Q: The target is the bacterial toxin YoeB: MKLPRNVFENPKIIDFLEKRNLLKQYKKSKKKLLSSEVGGLDFKEREPKKSGIYSFRINKQFRVFGFFDEQNDFIISEINNHQN

The starting binder is a nanobody, numbered sequentially along its chain: QVQLVESGGGSVQAGGSLRLSCVASGDTFSIKAMGWFRQAPGKEREGVAALLVGYDKTYYADSVKGRFTVSLDNAKNTVYLQMNSLKPEDTALYYCAAALTLRWNQPGTSDLDYWGQGTQVTVSA

This is the structural model for those sequences.
Amino acid sequence: MKLPRNVFENPKIIDFLEKRNLLKQYKKSKKKLLSSEVGGLDFKEREPKKSGIYSFRINKQFRVFGFFDEQNDFIISEINNHQN
Amino acid sequence: QVQLVESGGGSVQAGGSLRLSCVASGDTFSIKAMGWFRQAPGKEREGVAALLVGYDKTYYADSVKGRFTVSLDNAKNTVYLQMNSLKPEDTALYYCAAALTLRWNQPGTSDLDYWGQGTQVTVSA
């Protein structure tokens, strides 16, 4: 399983999380991912096969989406509600 | 639309320094990544340095790591390339480029949306 060295987000991602009271849950999931404790995160590559897009849960309703860069850092590009 | 205007090129002796600037104008809120490319005569254009806007992430070609630094002044919509310890091999036409999307391939590869006209850097032995 490919695991990131670090996770990066931009201010729009943080604003989205704060507006929905998800920041604490996100930070918990991010901490688990960075410590290789991936149980309950459902960290996986999304369809189609070899898309390069990965996601993990922050709760039952929300997932974050992103991709690995050449330095093995995870760049978060989107958050959405369980489905696109 | 986005316009990119480079400046700061010139001639220096080996070991010298230059700072390139690239001012972005137009719909700059749509820019997700910015970077620098260069092309020497008879060679393919290559990525030099890039950054993701808002992520505090930077990328460098191996040939320039430790010598060049890319940075962004969001207030001025200006990306810089600080070039130190210049070598004759750094001689090239340097282009600023910008992308409107994040890609799962790195910014500074092939899919950039806007390009400047370039600024010449010449490094003499």

All structures and binding outcomes here are a model's predictions, with nothing measured experimentally.

What happens to the binder with proline in place of Tyr55, arginine in place of Tyr59 and phenylalanine in place of Arg103?

A: Tyr55, in CDR2, lies against target Phe8, Glu9, Asn10, Ile75 and Ile76, hydrogen bonding to the Ile76 backbone. Tyr59, also in CDR2, rests on target Asp69, Glu70 and Gln71, hydrogen bonding to Asp69. Arg103, in CDR3, grazes target Phe67. Predicted affinity is much lower, and no reliable pose emerges. Losing both tyrosines probably removes much of the contact surface.

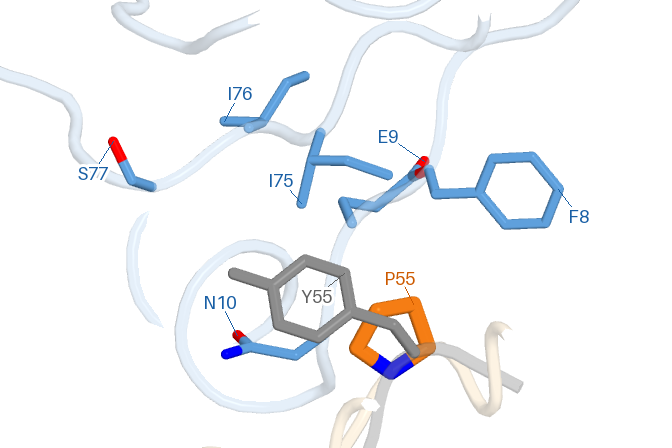
Proline in place of Tyr55, overlaid on the parent's pose near target Phe8 and Ile76, with old side chains gray, new ones orange and target residues blue. Here and below, any dashes link polar atoms that lie close in one sampled model; the discussion ignores those that don't recur across predictions.

Q: And proline in place of Tyr55, histidine in place of Tyr59 and valine in place of Trp104?

A: The tyrosines again give up their contacts, while Trp104, in CDR3, has no lasting contact to lose. This ranks far lower, with its placement uncertain. Histidine keeps a ring but has less reach, and proline lacks tyrosine's broad face and hydroxyl, so either could be responsible.

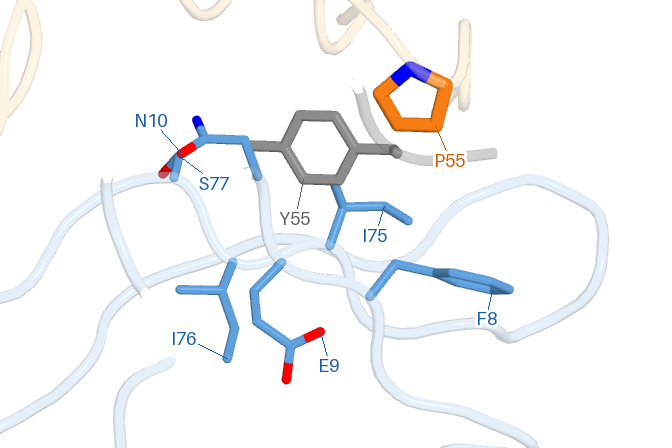
Proline in place of Tyr55, beside target Phe8, Asn10 and Ile76.

Q: What about phenylalanine in place of Thr58, glycine in place of Tyr59 and lysine in place of Arg103?

A: Thr58 only brushes target Gln71, and Arg103 target Phe67, whereas Tyr59 covers target Asp69 through Gln71. Predicted affinity is far lower, without a dependable pose. Glycine leaves no side chain to cover that stretch, and a ring next door apparently cannot compensate.

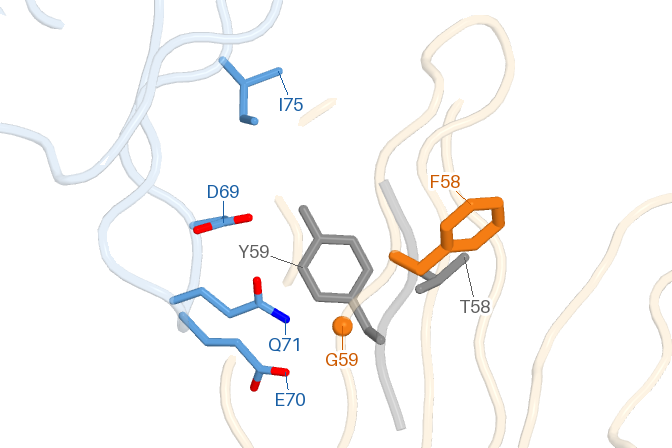
Glycine in place of Tyr59 and phenylalanine in place of Thr58, near target Asp69, Glu70 and Gln71.

Q: Suppose the binder has asparagine in place of Leu52 and tryptophan in place of Tyr59?

A: Leu52, in CDR2, makes a hydrophobic contact with target Ile75, and Tyr59 bonds to target Asp69. The variant ranks much lower and cannot be placed with confidence. Polar asparagine is a poor partner for isoleucine, and tryptophan may be too bulky or misplace the hydrogen bond.

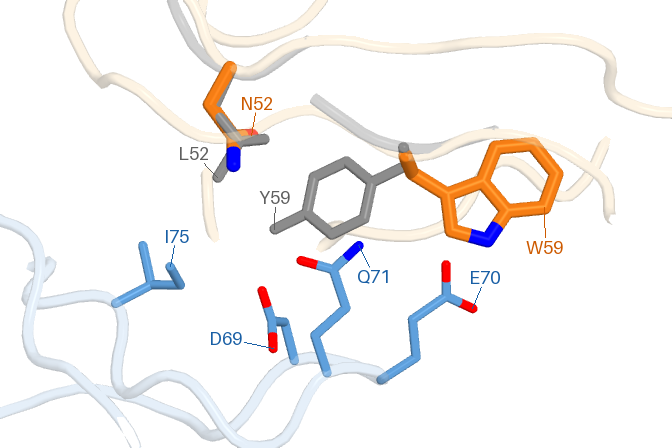
Tryptophan in place of Tyr59 and asparagine in place of Leu52, overlaid on the parent's pose near target Asp69 and Ile75.

Q: How about histidine in place of Leu52, arginine in place of Lys57 and asparagine in place of Thr58?

A: Leu52 meets target Ile75, and Thr58 skims target Gln71. Lys57, in CDR2, forms salt bridges with target Asp69 and Asp73, hydrogen bonds to Gln71 and lies along Phe8, Asp73 and Ile75, close to the like charge of Arg5. Predicted affinity is much lower, and the pose is unresolved. Arginine keeps the charge, but its wider tip may fit badly; histidine beside target Ile75 is another suspect.

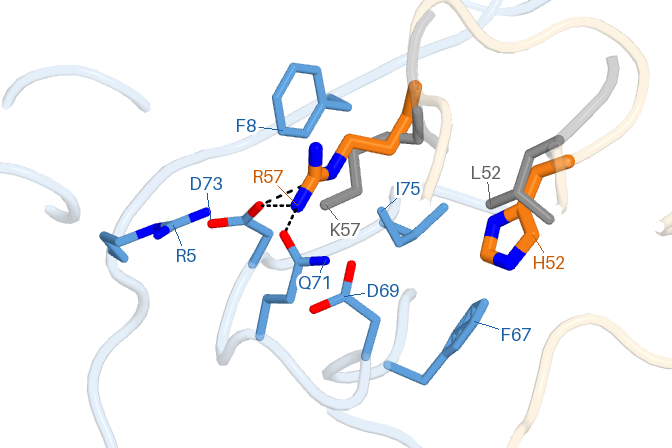
Arginine in place of Lys57 and histidine in place of Leu52, near target Arg5, Asp69, Asp73 and Ile75.

Q: What follows from serine in place of Tyr55, histidine in place of Lys57 and methionine in place of Trp104?

A: Tyr55 bonds to target Ile76, Lys57 pairs with the target's aspartates, and Trp104 holds no steady contact. This step ranks far lower, yielding no trustworthy complex. Serine probably cannot span tyrosine's distance, and histidine, shorter than lysine and mostly neutral, is unlikely to preserve the salt bridges.

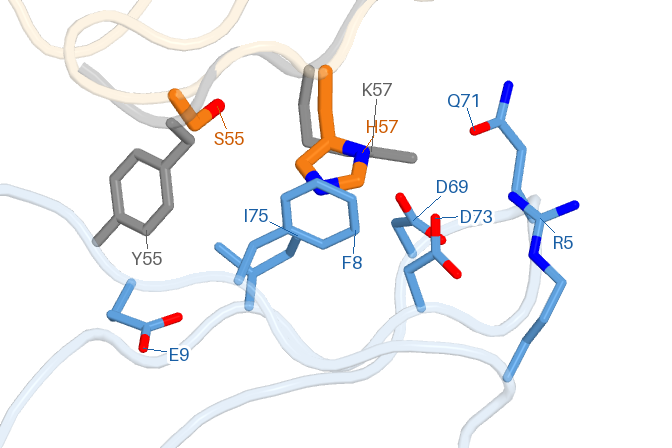
Histidine in place of Lys57 and serine in place of Tyr55, overlaid on the parent's pose near target Phe8, Asp69 and Asp73.

Q: Next, phenylalanine in place of Tyr55, arginine in place of Asp56 and lysine in place of Arg103?

A: Tyr55 packs and hydrogen bonds at target Ile76, while Asp56 and Arg103 lightly touch target Phe8 and Phe67 respectively. Predicted affinity is lower, though the drop is milder than in earlier steps, and the pose remains uncertain. Phenylalanine retains the ring without the hydroxyl, which may matter, but the charge reversal at 56 confounds that reading.

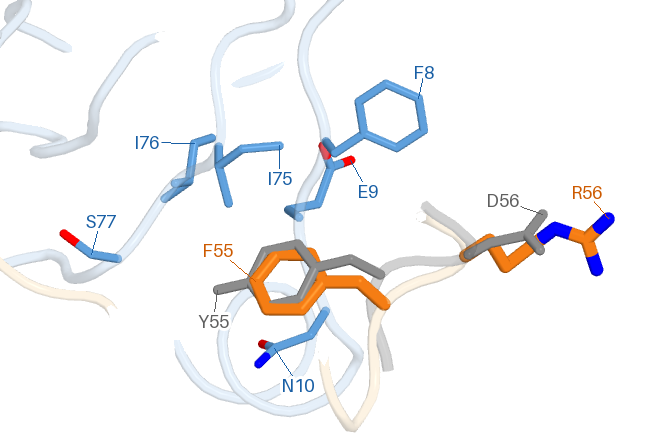
Phenylalanine in place of Tyr55 and arginine in place of Asp56, near target Phe8 and Ile76.

Q: And arginine in place of Lys32, asparagine in place of Tyr55 and lysine in place of Tyr59?

A: Lys32, in CDR1, has no regular partner, while the tyrosines cover the target around Phe8 and Asp69. The design ranks much lower, with no settled pose. A positive charge near target Asp69 and Glu70 seemingly cannot make up for losing both rings.

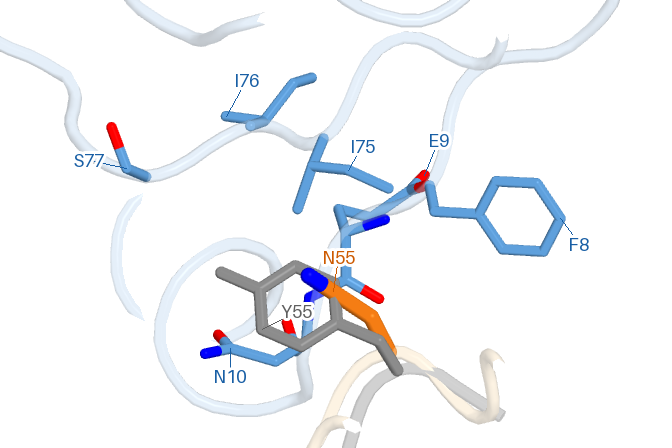
Asparagine in place of Tyr55, overlaid on the parent's pose near target Phe8, Asn10 and Ile76.

Q: What about glycine in place of Asp56, arginine in place of Asn105 and threonine in place of Gln106?

A: Asp56 grazes target Phe8; in CDR3, Asn105 has no stable contact and Gln106 leans on target Glu70. Predicted affinity is higher, so this becomes the parent sequence. Gly56 still grazes target Phe8 and Arg105 just reaches Glu70, while Thr106 has no steady contact and Lys57 loses its packing on target Ile75. The contacts hardly explain the gain, although a more positive binder may suit this acidic patch.

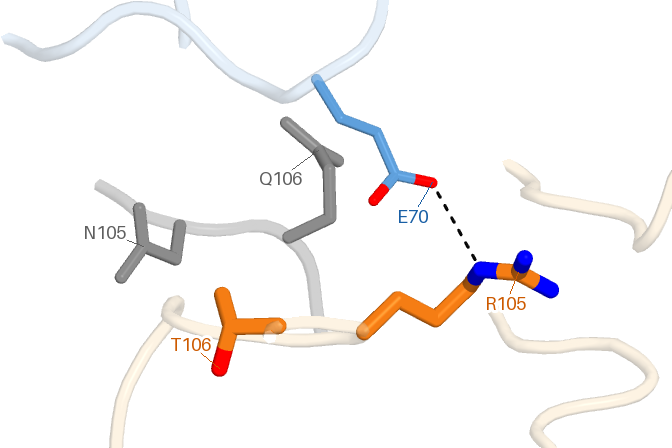
Threonine in place of Gln106 and arginine in place of Asn105 near target Glu70, with the old binder overlaid on the new pose.

Q: How does that parent fare with aspartate in place of Gly108 and leucine in place of Asp111?

A: Neither CDR3 residue consistently touches the target. The variant ranks higher and becomes the parent sequence. The new side chains also make no steady contact, but binder Arg103 now hydrogen bonds to the backbone of target Ser51 and lies against Gly52 and Ile53. The mutations may work indirectly, by reshaping the loop.

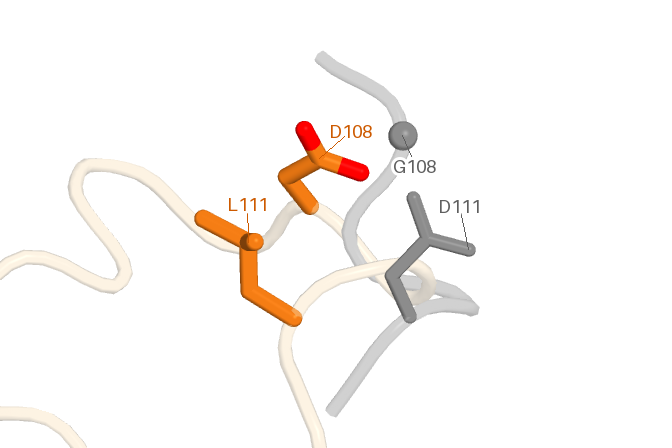
Aspartate in place of Gly108 and leucine in place of Asp111, with no target residue near enough to draw.

Q: What happens with asparagine in place of Leu102 and isoleucine in place of Thr106?

A: Leu102, in CDR3, sits against target Phe67 and Ser77, and Thr106 now brushes target Glu70. Predicted affinity is far lower. Asn102 keeps target Phe67 but loses Ser77, and Ile106 only brushes Glu70. Binder Arg103 loses target Gly52, and binder Lys32 approaches the like-charged target Lys12. Putting a polar amide against an aromatic ring probably contributes.

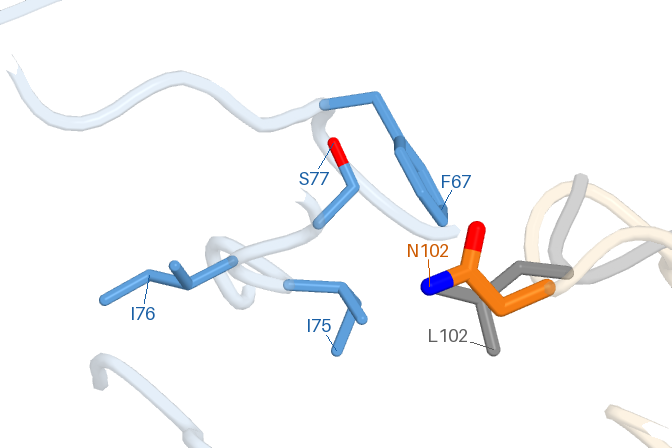
Asparagine in place of Leu102, near target Phe67 and Ser77.

Q: And isoleucine in place of Val53, glycine in place of Pro107 and isoleucine in place of Leu112?

A: Val53, in CDR2, and the two CDR3 residues lack steady target contacts. This design ranks higher and takes over as the parent sequence. The replacements make no lasting contacts either, but the backbone of binder Thr106 gains a hydrogen bond to target Glu70, while Arg103 loses its packing on target Gly52 and Ile53. Glycine may let the loop settle differently, though its share cannot be separated.

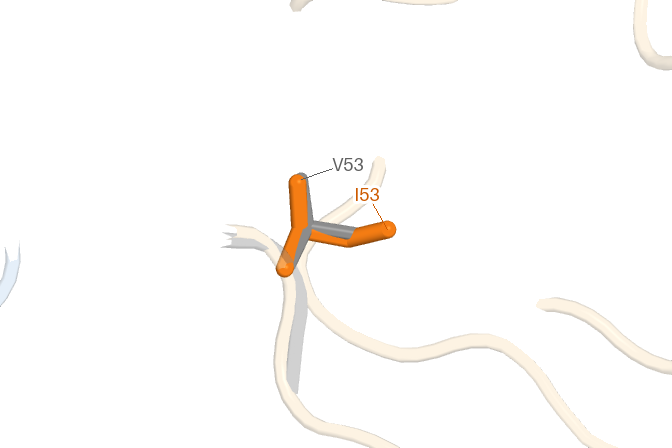
Isoleucine in place of Val53, with no target residue within drawing range.

Q: What about alanine in place of Lys57 and valine in place of Tyr59?

A: Both old residues engage target Asp69 and Gln71, and Lys57 also bridges to Asp73. Predicted affinity is much lower, and no convincing pose is found. The short nonpolar replacements offer neither charge nor side-chain hydrogen bonds, probably leaving the acidic patch without partners.

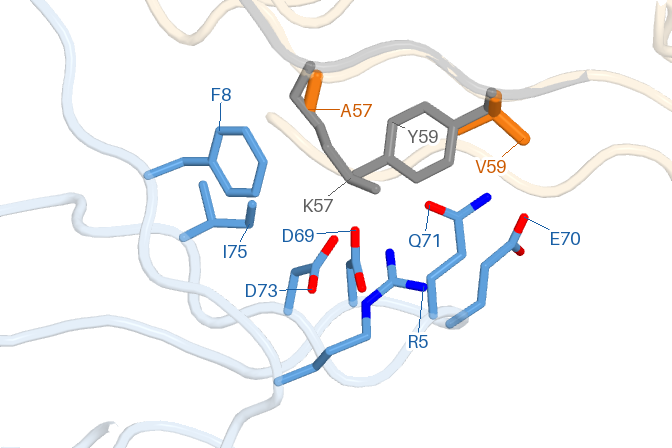
Alanine in place of Lys57 and valine in place of Tyr59, overlaid on the parent's pose near target Asp69, Gln71 and Asp73.

Q: Suppose it has phenylalanine in place of Gly56, isoleucine in place of Leu102 and lysine in place of Thr106?

A: Gly56 skims target Phe8, Leu102 meets Phe67 and Ser77, and Thr106 bonds to Glu70 through both backbone and side chain. The result ranks far lower. Phe56 and Ile102 keep their predecessors' contacts, but Lys106 retains only the backbone bond. Binder Arg105 gains packing on target Glu70 as Tyr59 loses it. Disruption there may contribute, though these modest shifts hardly explain so large a drop.

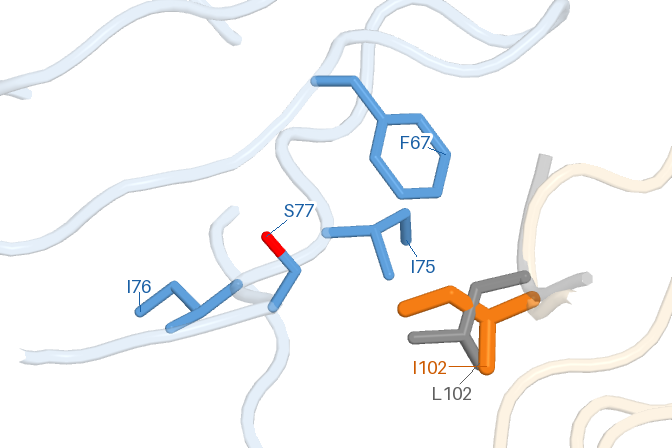
Isoleucine in place of Leu102, near target Phe67 and Ser77.

Q: How about leucine in place of Tyr55, asparagine in place of Tyr59 and leucine in place of Arg105?

A: The tyrosines bond to target Ile76 and Asp69, and Arg105 lightly touches target Glu70. Predicted affinity is far lower, with no reliable placement. Leucine supplies only hydrophobic bulk and asparagine only a short polar group, where these sites seem to need tyrosine's combination.

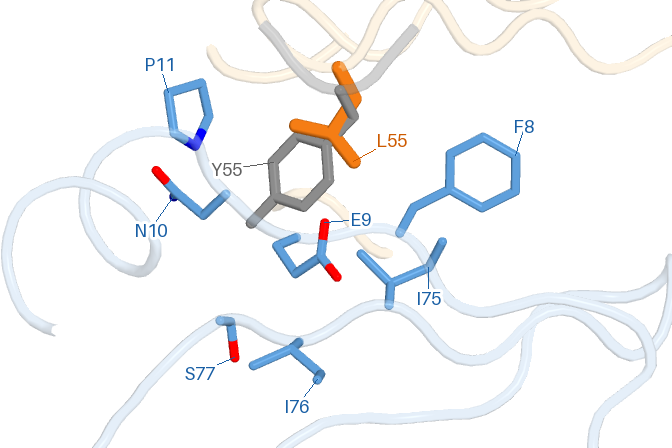
Leucine in place of Tyr55, near target Phe8, Asn10 and Ile76.

Q: And tyrosine in place of Leu52, asparagine in place of Thr58 and glutamine in place of Tyr59?

A: Leu52 contacts target Ile75, Thr58 grazes Gln71, and Tyr59 covers Asp69 through Gln71. This ranks much lower. Tyr52 reaches target Asp69 as well as Ile75, Asn58 still grazes Gln71, and binder Lys57 and Arg105 gain packing on target Ile75 and Glu70 respectively. Gln59, however, only skims its patch and loses the hydrogen bond, which probably outweighs those additions.

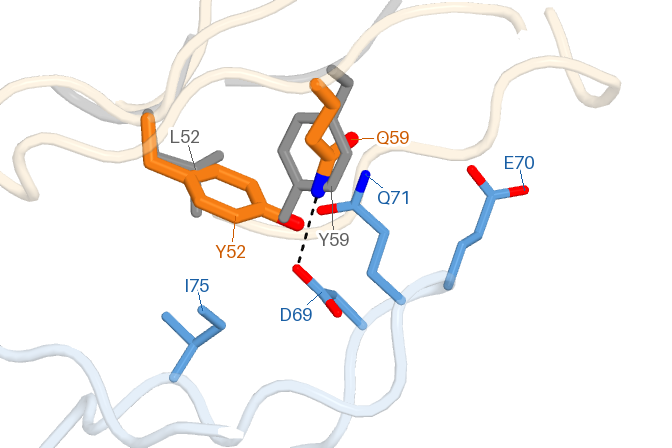
Glutamine in place of Tyr59 and tyrosine in place of Leu52, near target Asp69, Gln71 and Ile75.

Q: What follows from isoleucine in place of Leu52, valine in place of Tyr55 and isoleucine in place of Gly56?

A: Leu52 and Tyr55 share target Ile75, and Tyr55 and Gly56 share Phe8. Predicted affinity is much lower, and the pose is undetermined. Valine cannot provide the bond to target Ile76, and these side chains, all branched near the backbone, may strain CDR2.

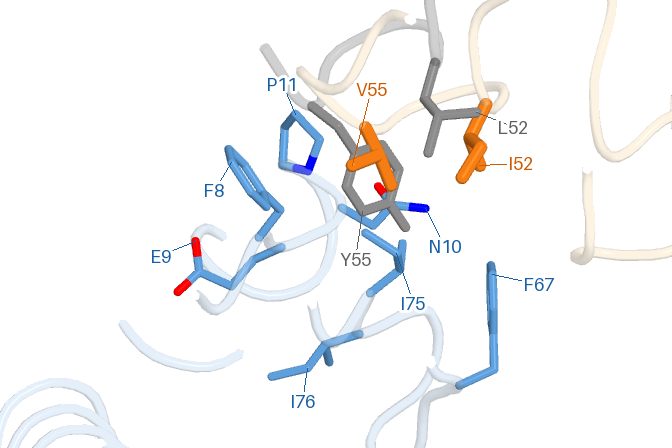
Valine in place of Tyr55 and isoleucine in place of Leu52, near target Phe8, Ile75 and Ile76.

Q: What about phenylalanine in place of Tyr55, tyrosine in place of Arg103 and serine in place of Arg105?

A: Tyr55 bonds to the backbone of target Ile76, Arg103 bonds to that of Ser51 while resting on Phe67, and Arg105 brushes Glu70. The variant ranks far lower. Phe55 loses target Ile76 but keeps its other packing, and Tyr103 keeps only Phe67. Ser105 gains a hydrogen bond to target Glu70, while Tyr59 stops packing there. Losing the bonds to the target's backbone is the likely cost.

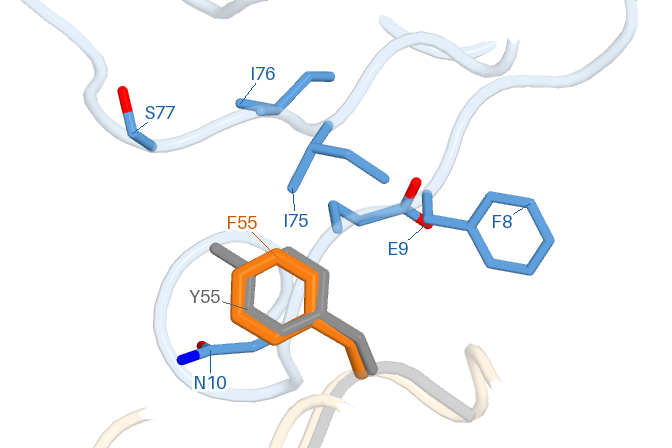
Phenylalanine in place of Tyr55, near target Phe8, Asn10 and Ile76.

Q: Which design is best overall?

A: The parent sequence carrying Ile53, Gly56, Arg105, Thr106, Gly107, Asp108, Leu111 and Ile112 ranks far higher than the start, with moderate confidence in its predicted interface.

Its sequence is: QVQLVESGGGSVQAGGSLRLSCVASGDTFSIKAMGWFRQAPGKEREGVAALLIGYGKTYYADSVKGRFTVSLDNAKNTVYLQMNSLKPEDTALYYCAAALTLRWRTGDTSLIDYWGQGTQVTVSA

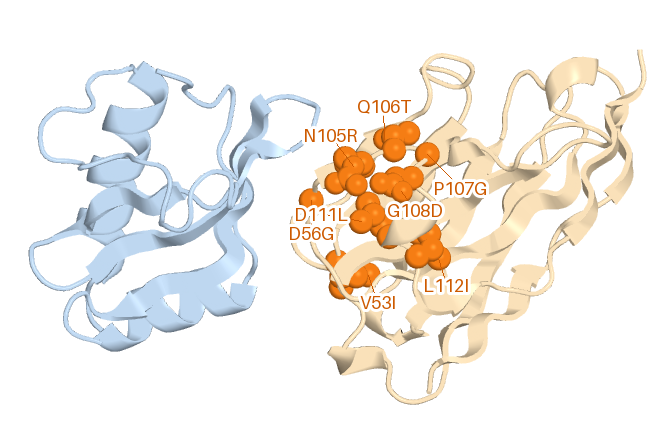
The whole final complex, with the target pale blue, the binder pale orange and side chains that differ from the start as orange spheres.

Q: What does this target want from a binder?

A: The predictions favor an intact CDR2 core: hydrophobic Leu52 against target Ile75, Tyr55 offering a ring to Phe8 and a hydrogen bond to the Ile76 backbone, Lys57 pairing with Asp69 and Asp73, and Tyr59 covering Asp69 through Gln71. In CDR3 they favor Leu102 against target Phe67 and Ser77, Arg103 reaching the Ser51 backbone, and a small polar Thr106 bonding to Glu70.

The computed gains come from mutations around that core, possibly through loop shape and charge. The predictions argue against stripping the tyrosines of their rings or hydroxyls, removing the charge at 57, or making the leucine sites polar, and even conservative swaps in the core appear only in lower-ranking designs. Since every step combines mutations, these preferences remain inferences about individual positions.